# Side-chain swaps in a minibinder against a Pricia T9SS protein

The target was a T9SS type A sorting domain-containing protein from Pricia.

Target sequence: MRIFYFSLFLLLTFTLTAQEPADFLNGRKLGTSEVKLYPNPTFGGVVNILTQANADKEITVYDVFGEVVLKDQINGKTLDVSRLAPGVYVLQISEGQQTITRKLVVK

Starting binder: DDDDEEARREARRIMRRLRRLLRRLKRRLRRAIRRFLAGEDEEKNARAIRRITRAIKVIKILLELFAEDLQ

A model of the two together, with the target as the first chain:
């Protein structure tokens, strides 16, 4: 019976963990042409996130392993990425009811 | 022009690295699942399954985003 209990526990744990990654992915919107991120690639410092609304934004940056490496709220277009090591990142941009996903290359 | 072609070459290099990492992570995931089901270090392997699954999803998103740039 031990394997049966572990299988049930794994299913419950996997469902909760999968919901966290699913929540991340469910907010993703590919191909939106009205959001610009520049410079990209960047050598660090500041990058610009240009949207039509130019409203307050919550920015979350993930590394290739899905760990949050930067989280910031900005009330304009500039995001400070000087703390990011060189690499490839996923940016999630939340503005109003819209969530947009972009890639960022830091060199 | 030359700048556009260099950007495409860089994107292709990044995608090759991401695909290699993806293959390595898929192998690690299979190992972690096998060990978990065999009762080996169950909590450690459960954590590994969760972390590797998350990484695989992010890498697939990155591959899609870079593929869009090459269209």
């Amino acid at each position: 019976m031990r394997i049966f209990y572990f299988s049930l526990f794994l299913l419950l744990t996997f469902t909760l963990t999968a919901q966290e990654p699913a929540d991340f992915l469910n907010g993703r919107k590919l191909g939106t042409s009205e959001v610009k991120l520049y410079p990209n690639p960047t050598f660090g410092g500041v990058v610009n996130i240009l949207t039509q609304a130019n409203a307050d934004k919550e920015i979350t940056v993930y590394d290739v392993f899905g760990e949050v490496v930067l989280k910031d709220q900005i009330n304009g277009k500039t995001l400070d990425v000087s703390r990011l090591a060189p690499g490839v990142y996923v940016l999630q941009i939340s503005e109003g009811q819209q969530t947009i996903t972009r890639k960022l290359v830091v060199k | 022009d030359d700048d556009d072609e260099e950007a495409r070459r860089e994107a292709r290099r990044i995608m090759r690295r991401l695909r290699r990492l993806l293959r390595r992570l898929k192998r690690r995931l299979r190992r972690a699942i096998r060990r978990f089901l065999a009762g080996e270090d169950e909590e450690k392997n459960a954590r590994a399954i969760r972390r590797i699954t998350r990484a695989i999803k992010v890498i697939k998103i990155l591959l899609e985003l870079f593929a869009e740039d090459l269209q």

All structures and binding effects described here were predicted by computation, not measured.

## 1. Binder positions 10 and 14

The first step combined p.Glu10Arg and p.Ile14Ala, and the variant was predicted to bind less strongly than the starting design. It could not be placed reliably on the target. In the first helix, Ile14 had rested on target Val105 and Glu10 had grazed target Lys107. Lost hydrophobic bulk, repulsion between like charges, or both may have contributed.

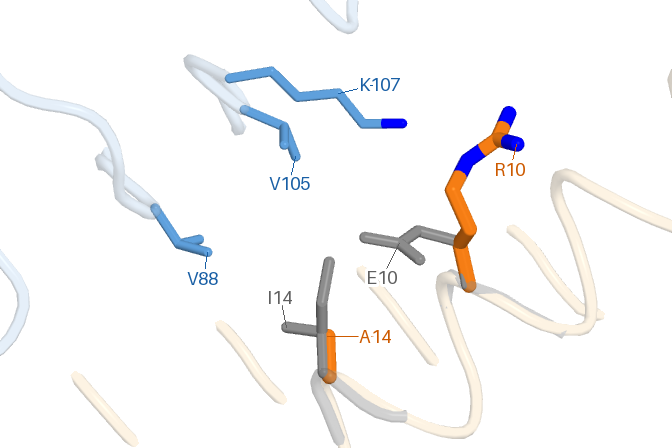
Swaps p.Ile14Ala and p.Glu10Arg overlaid on the earlier pose near target Val88, Val105 and Lys107, with old side chains gray, new ones orange and target residues blue. Throughout, dashed lines are the polar contacts of just the one model drawn; the text counts only contacts that most of the models share.

## 2. Binder positions 46 and 64

Together, p.Ala46Met and p.Glu64Gln were a predicted improvement, and the variant became the working design. Both swaps lay in the second helix. Position 46 made no lasting target contact before or after, while neutral Gln64 gave up the salt bridge to target Arg28. That bridge appeared dispensable, but the contacts did not explain the gain.

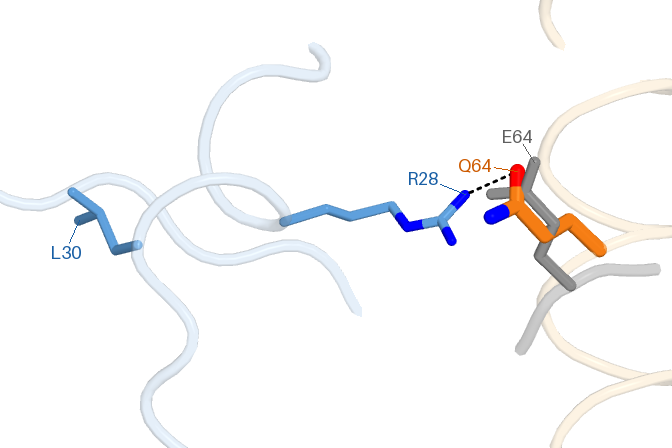
Swap p.Glu64Gln with target Arg28 and Leu30.

## 3. Binder positions 18 and 59

The pair p.Leu18Pro and p.Ile59Val amounted to a large loss in modelled binding. Both original residues had only brushed target Val64, yet the variant had no dependable binding geometry. Proline lacks a backbone hydrogen-bond donor and may have distorted the first helix.

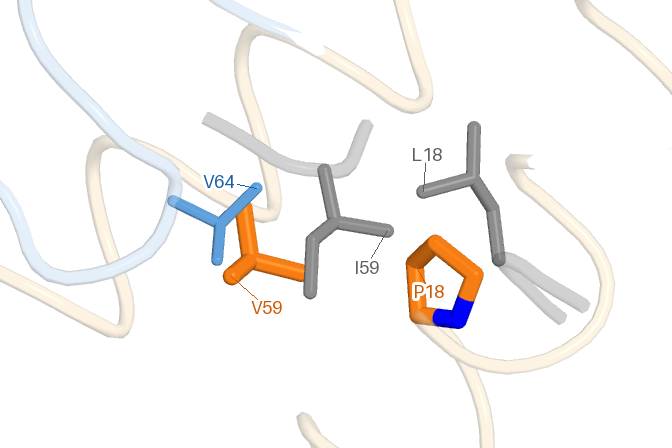
Swaps p.Ile59Val and p.Leu18Pro with target Val64.

## 4. Binder positions 14 and 55

For predicted binding, p.Ile14Phe with p.Ala55Gly was highly detrimental. Phe14 kept the contact with target Val105 and also reached Val88, and binder Leu21 settled against target Val64. Gly55 replaced alanine's packing on target Phe65 with a hydrogen bond between backbones. The added contacts did not compensate, perhaps because glycine weakened the helix or the ring fitted poorly.

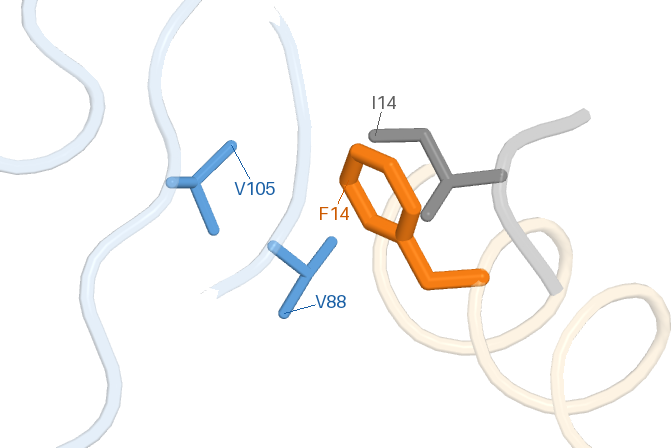
Swap p.Ile14Phe with target Val88 and Val105.

## 5. Binder positions 51 and 58

With p.Arg51Lys and p.Val58Met, the binder was predicted to bind more strongly than the working design, which it replaced. Position 51 lost a faint contact with target Phe65. Val58 had lain against target Phe24, Val64 and Gly66; Met58 left Phe24, kept the others and reached Tyr62 and Val90.

The binder shifted, bringing its Leu62 onto target Val64 and breaking a salt bridge between its Glu10 and target Lys107. The long, flexible methionine plausibly filled this hydrophobic patch better, although it was not tested alone.

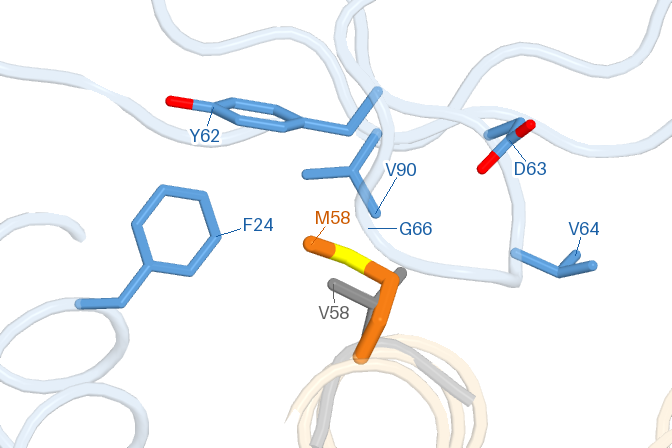
Swap p.Val58Met with target Phe24, Tyr62, Asp63, Val64, Gly66 and Val90.

## 6. Binder positions 54 and 68

Swaps p.Arg54Met and p.Glu68Ala were a computed setback. Met54 still lay against target Gly66 but could not keep arginine's salt bridge to Glu67, and Ala68 lost a bridge to target Arg28. Binder Glu10 regained its pairing with target Lys107, which apparently did not offset these losses.

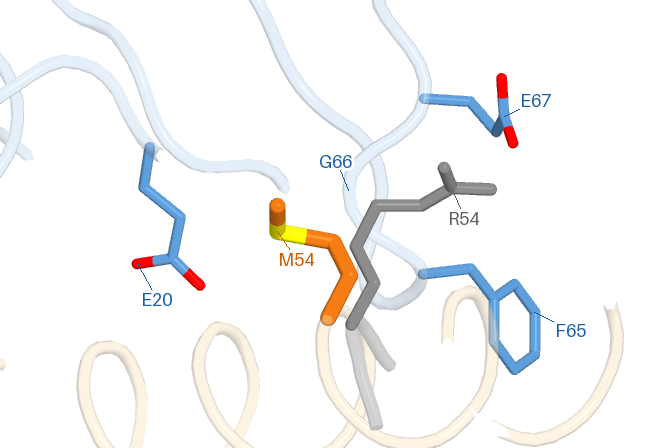
Swap p.Arg54Met with target Glu20, Phe65, Gly66 and Glu67.

## 7. Binder positions 21 and 55

Combining p.Leu21Val and p.Ala55Tyr brought a large predicted loss for binding, and the variant's placement was uncertain. Leu21 had lightly touched target Val64 and Phe65, and Ala55 had sat against Phe65. Tyrosine may have crowded that loop, while valine offered less reach and suits helices less well than leucine.

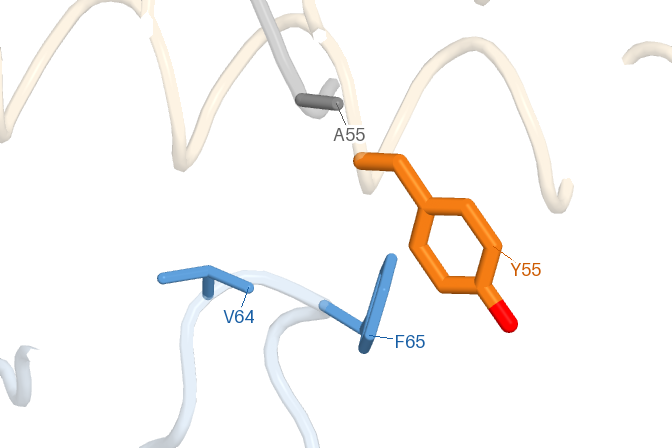
Swap p.Ala55Tyr with target Val64 and Phe65.

## 8. Binder positions 46, 57 and 65

The combination of p.Met46Ser, p.Lys57Pro and p.Leu65Val was strongly detrimental to modelled binding and gave no reliable complex. In the working design, Met46 now touched target Leu10, Lys57 hydrogen-bonded to the backbone of target Thr17 and met Pro21, and Leu65 leaned on target Lys103. Proline within the main binding helix was a likely cause, though the other swaps also removed hydrophobic surface.

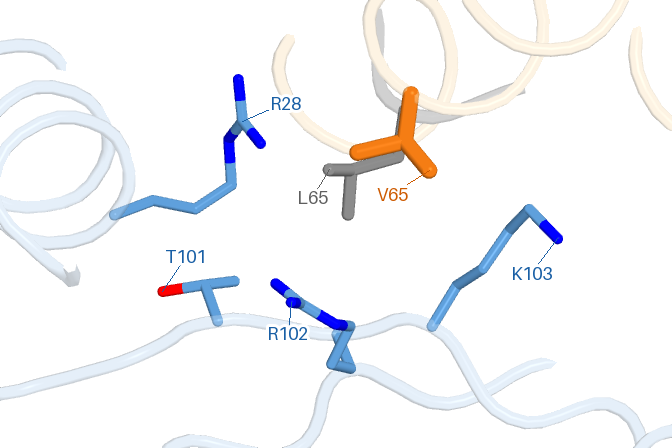
Swap p.Leu65Val overlaid on the earlier pose, with target Arg28, Thr101, Arg102 and Lys103.

## 9. Binder positions 54 and 59

The variant carrying p.Arg54Thr and p.Ile59Val was expected to bind less strongly than the working design. Thr54 only skimmed target Phe65 and Gly66, and the salt bridge to Glu67 disappeared. Val59 kept a marginal contact with target Val64, which binder Leu21 met as the binder shifted. As in step 6, the decline was consistent with a need for a long, positive side chain at 54.

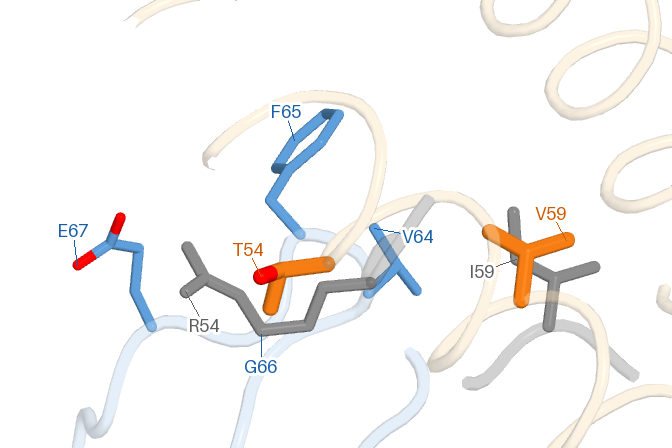
Swaps p.Arg54Thr and p.Ile59Val with target Val64, Phe65, Gly66 and Glu67.

## 10. Binder positions 18 and 69

Swaps p.Leu18Glu and p.Asp69Asn were a major predicted setback, leaving no trustworthy placement. Asp69 had lain against target Lys103 and formed a salt bridge that neutral asparagine could not reproduce. Leu18 had only grazed target Val64, but a charge there may have disturbed packing between the binder's helices.

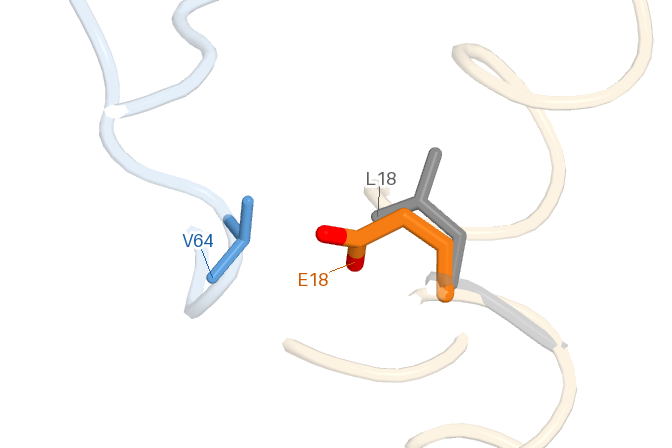
Swap p.Leu18Glu overlaid on the earlier pose, with target Val64.

## 11. Binder positions 55 and 62

The pair p.Ala55Ile and p.Leu62Ala produced a large loss in computed binding, with no well-defined complex. Leu62 had covered target Val64, Val88 and Val90, which alanine was probably too short to do. Branched isoleucine may also have been too bulky where Ala55 met target Phe65.

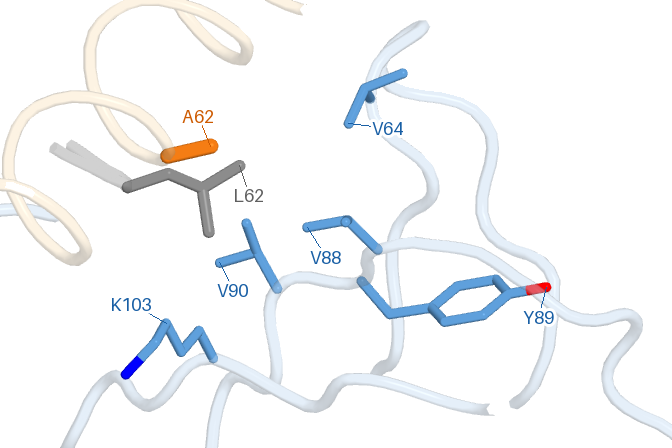
Swap p.Leu62Ala with target Val64, Val88, Tyr89, Val90 and Lys103.

## 12. Binder positions 36 and 59

For predicted binding, p.Phe36Glu with p.Ile59Val was about neutral, and the working design was retained. Glu36 lost phenylalanine's contacts with target Phe6 and Leu10, suggesting that they mattered little. Val59 still brushed target Val64, and binder Leu21 moved against that residue. The apparent tolerance of Val59 pointed to its partner swaps as the main liabilities in steps 3 and 9.

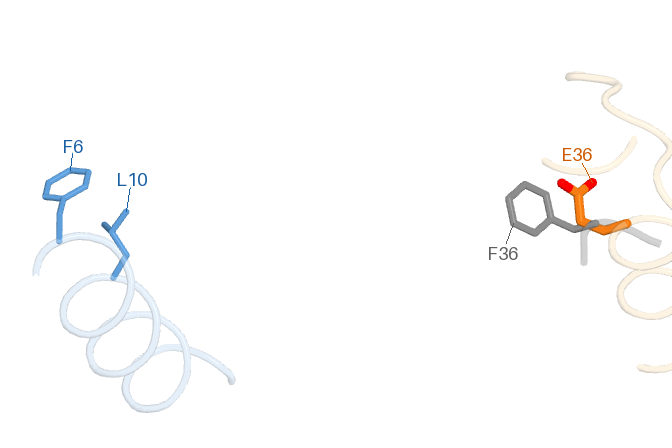
Swap p.Phe36Glu with target Phe6 and Leu10.

## 13. Binder positions 46, 55 and 58

With p.Met46Ile, p.Ala55Leu and p.Met58Arg, the binder was predicted to bind far less strongly than the working design and could not be positioned reliably. Met46 had touched target Leu10, and Ala55 target Phe65. Arginine put a charge where Met58 had nestled among target Tyr62, Val64, Gly66 and Val90. Burying that charge, or crowding Phe65 with leucine, could account for the result.

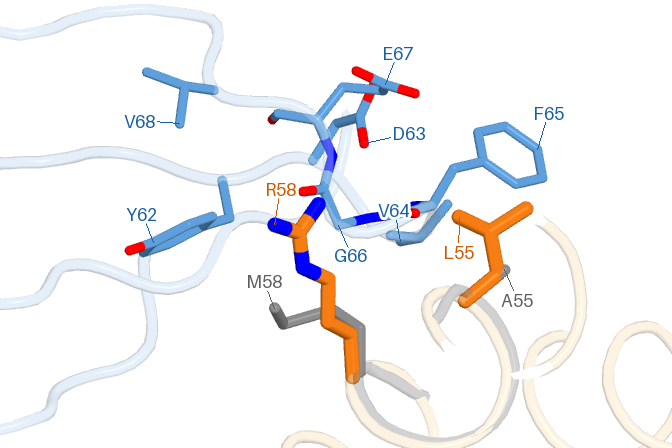
Swaps p.Met58Arg and p.Ala55Leu overlaid on the earlier pose, with target Tyr62 through Val68.

## 14. Binder positions 7, 11 and 36

The first-helix swaps p.Ala7Glu, p.Ala11Ser and p.Phe36Leu were a modelled improvement and were carried into the working design. Glu7 reached target Pro41, whereas alanine had made no stable contact. Position 11 stayed clear of the target, and Leu36 let go of target Phe6 and Leu10. Binder Leu65 additionally met target Arg102. The new contacts may have helped, but no single swap could be credited.

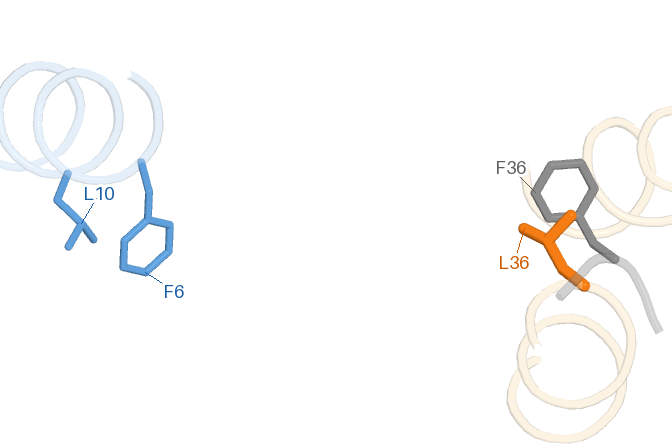
Swap p.Phe36Leu with target Phe6 and Leu10.

## 15. Binder positions 53, 57 and 68

Together, p.Thr53Ile, p.Lys57Asn and p.Glu68Gln made little difference to predicted binding and were not kept. Although the binder shifted, none of these positions held a persistent target contact in either the current working design or the variant. The earlier contacts of binder Lys57 and Glu68 thus appeared nonessential.

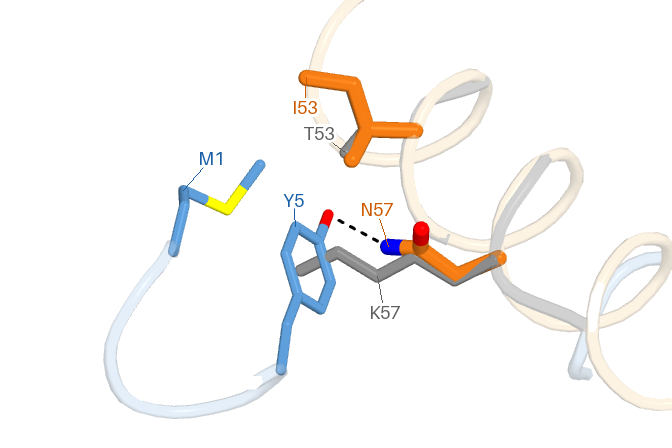
Swaps p.Thr53Ile and p.Lys57Asn with target Met1 and Tyr5, the old binder overlaid on the new pose.

## 16. Binder positions 65 and 66

Swaps p.Leu65Val and p.Phe66Trp were highly detrimental to computed binding, and no credible complex emerged. Leu65 had rested on target Arg102 and Lys103, and Phe66 on target Val88, Lys103 and Val105. Valine may have been too short to reach these strand residues, or tryptophan too large to fit among them.

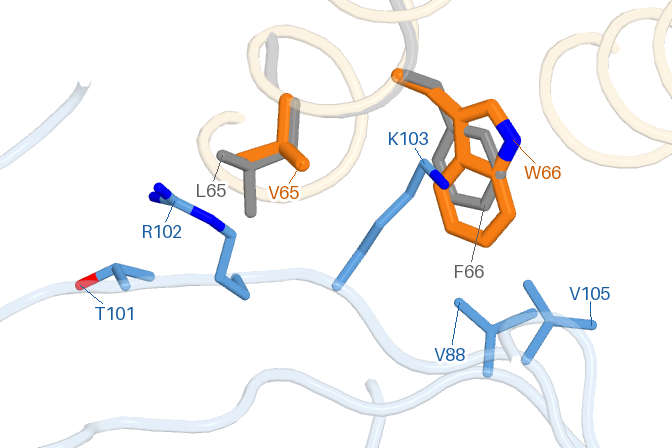
Swaps p.Phe66Trp and p.Leu65Val overlaid on the earlier pose, with target Val88, Thr101, Arg102, Lys103 and Val105.

## 17. Binder positions 62 and 66

The variant with p.Leu62Glu and p.Phe66Leu was predicted to bind far less strongly than the working design, and its placement was unresolved. Glutamate introduced a charge where Leu62 had covered target Val64, Val88 and Val90, probably a costly burial. Leucine also removed the ring that had spanned target Val88, Lys103 and Val105.

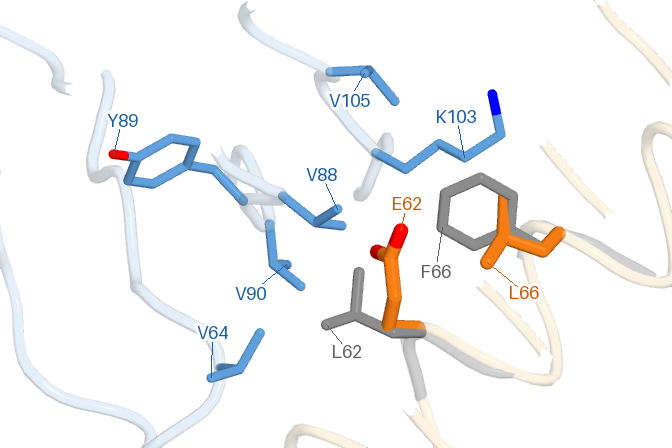
Swaps p.Leu62Glu and p.Phe66Leu overlaid on the earlier pose, with target Val64, Val88, Tyr89, Val90, Lys103 and Val105.

## What the predictions favored

The best design came from step 14 and carried p.Ala7Glu, p.Ala11Ser, p.Phe36Leu, p.Ala46Met, p.Arg51Lys, p.Val58Met and p.Glu64Gln. It was predicted to bind far better than the starting binder, through a confidently modelled interface.

Final binder: DDDDEEERRESRRIMRRLRRLLRRLKRRLRRAIRRLLAGEDEEKNMRAIRKITRAIKMIKILLQLFAEDLQ

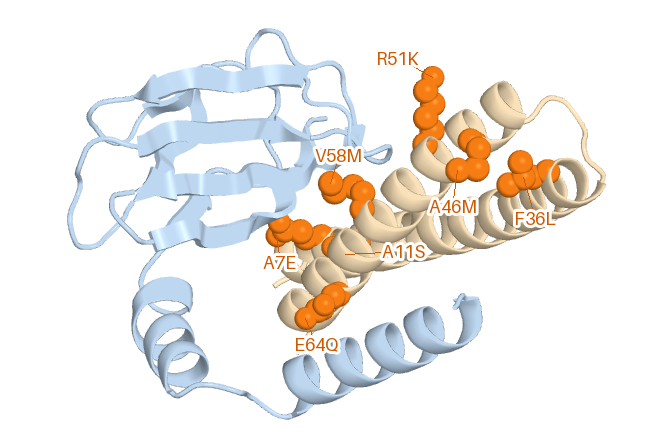
The final complex, with the target pale blue, the binder pale orange and side chains that differ from the start as orange spheres.

The predictions favored a hydrophobic face on the binder's second helix. It needed a flexible Met58 against target Tyr62, Val64, Gly66 and Val90, an aliphatic Leu62 over the target's valines, Leu65 along target Arg102 and Lys103, and an aromatic Phe66 on target Val88, Lys103 and Val105. Small Ala55 suited target Phe65. From the first helix, Ile14 added packing on target Val88 and Val105, Leu21 on Phe65, and Glu7 on Pro41.

Complementary charges flanked this face: binder Arg54 paired with target Glu67, and binder Asp69 with target Lys103. Contacts with target Arg28, Phe6 and Leu10 appeared optional.

Because swaps were always combined, individual effects remained inferences. The predictions disfavored prolines within the helices, charges at binder positions 18, 58 and 62, glycine or bulky residues at 55, resizing the side chains at 14, 62, 65 or 66, and removing the charge at 54 or 69.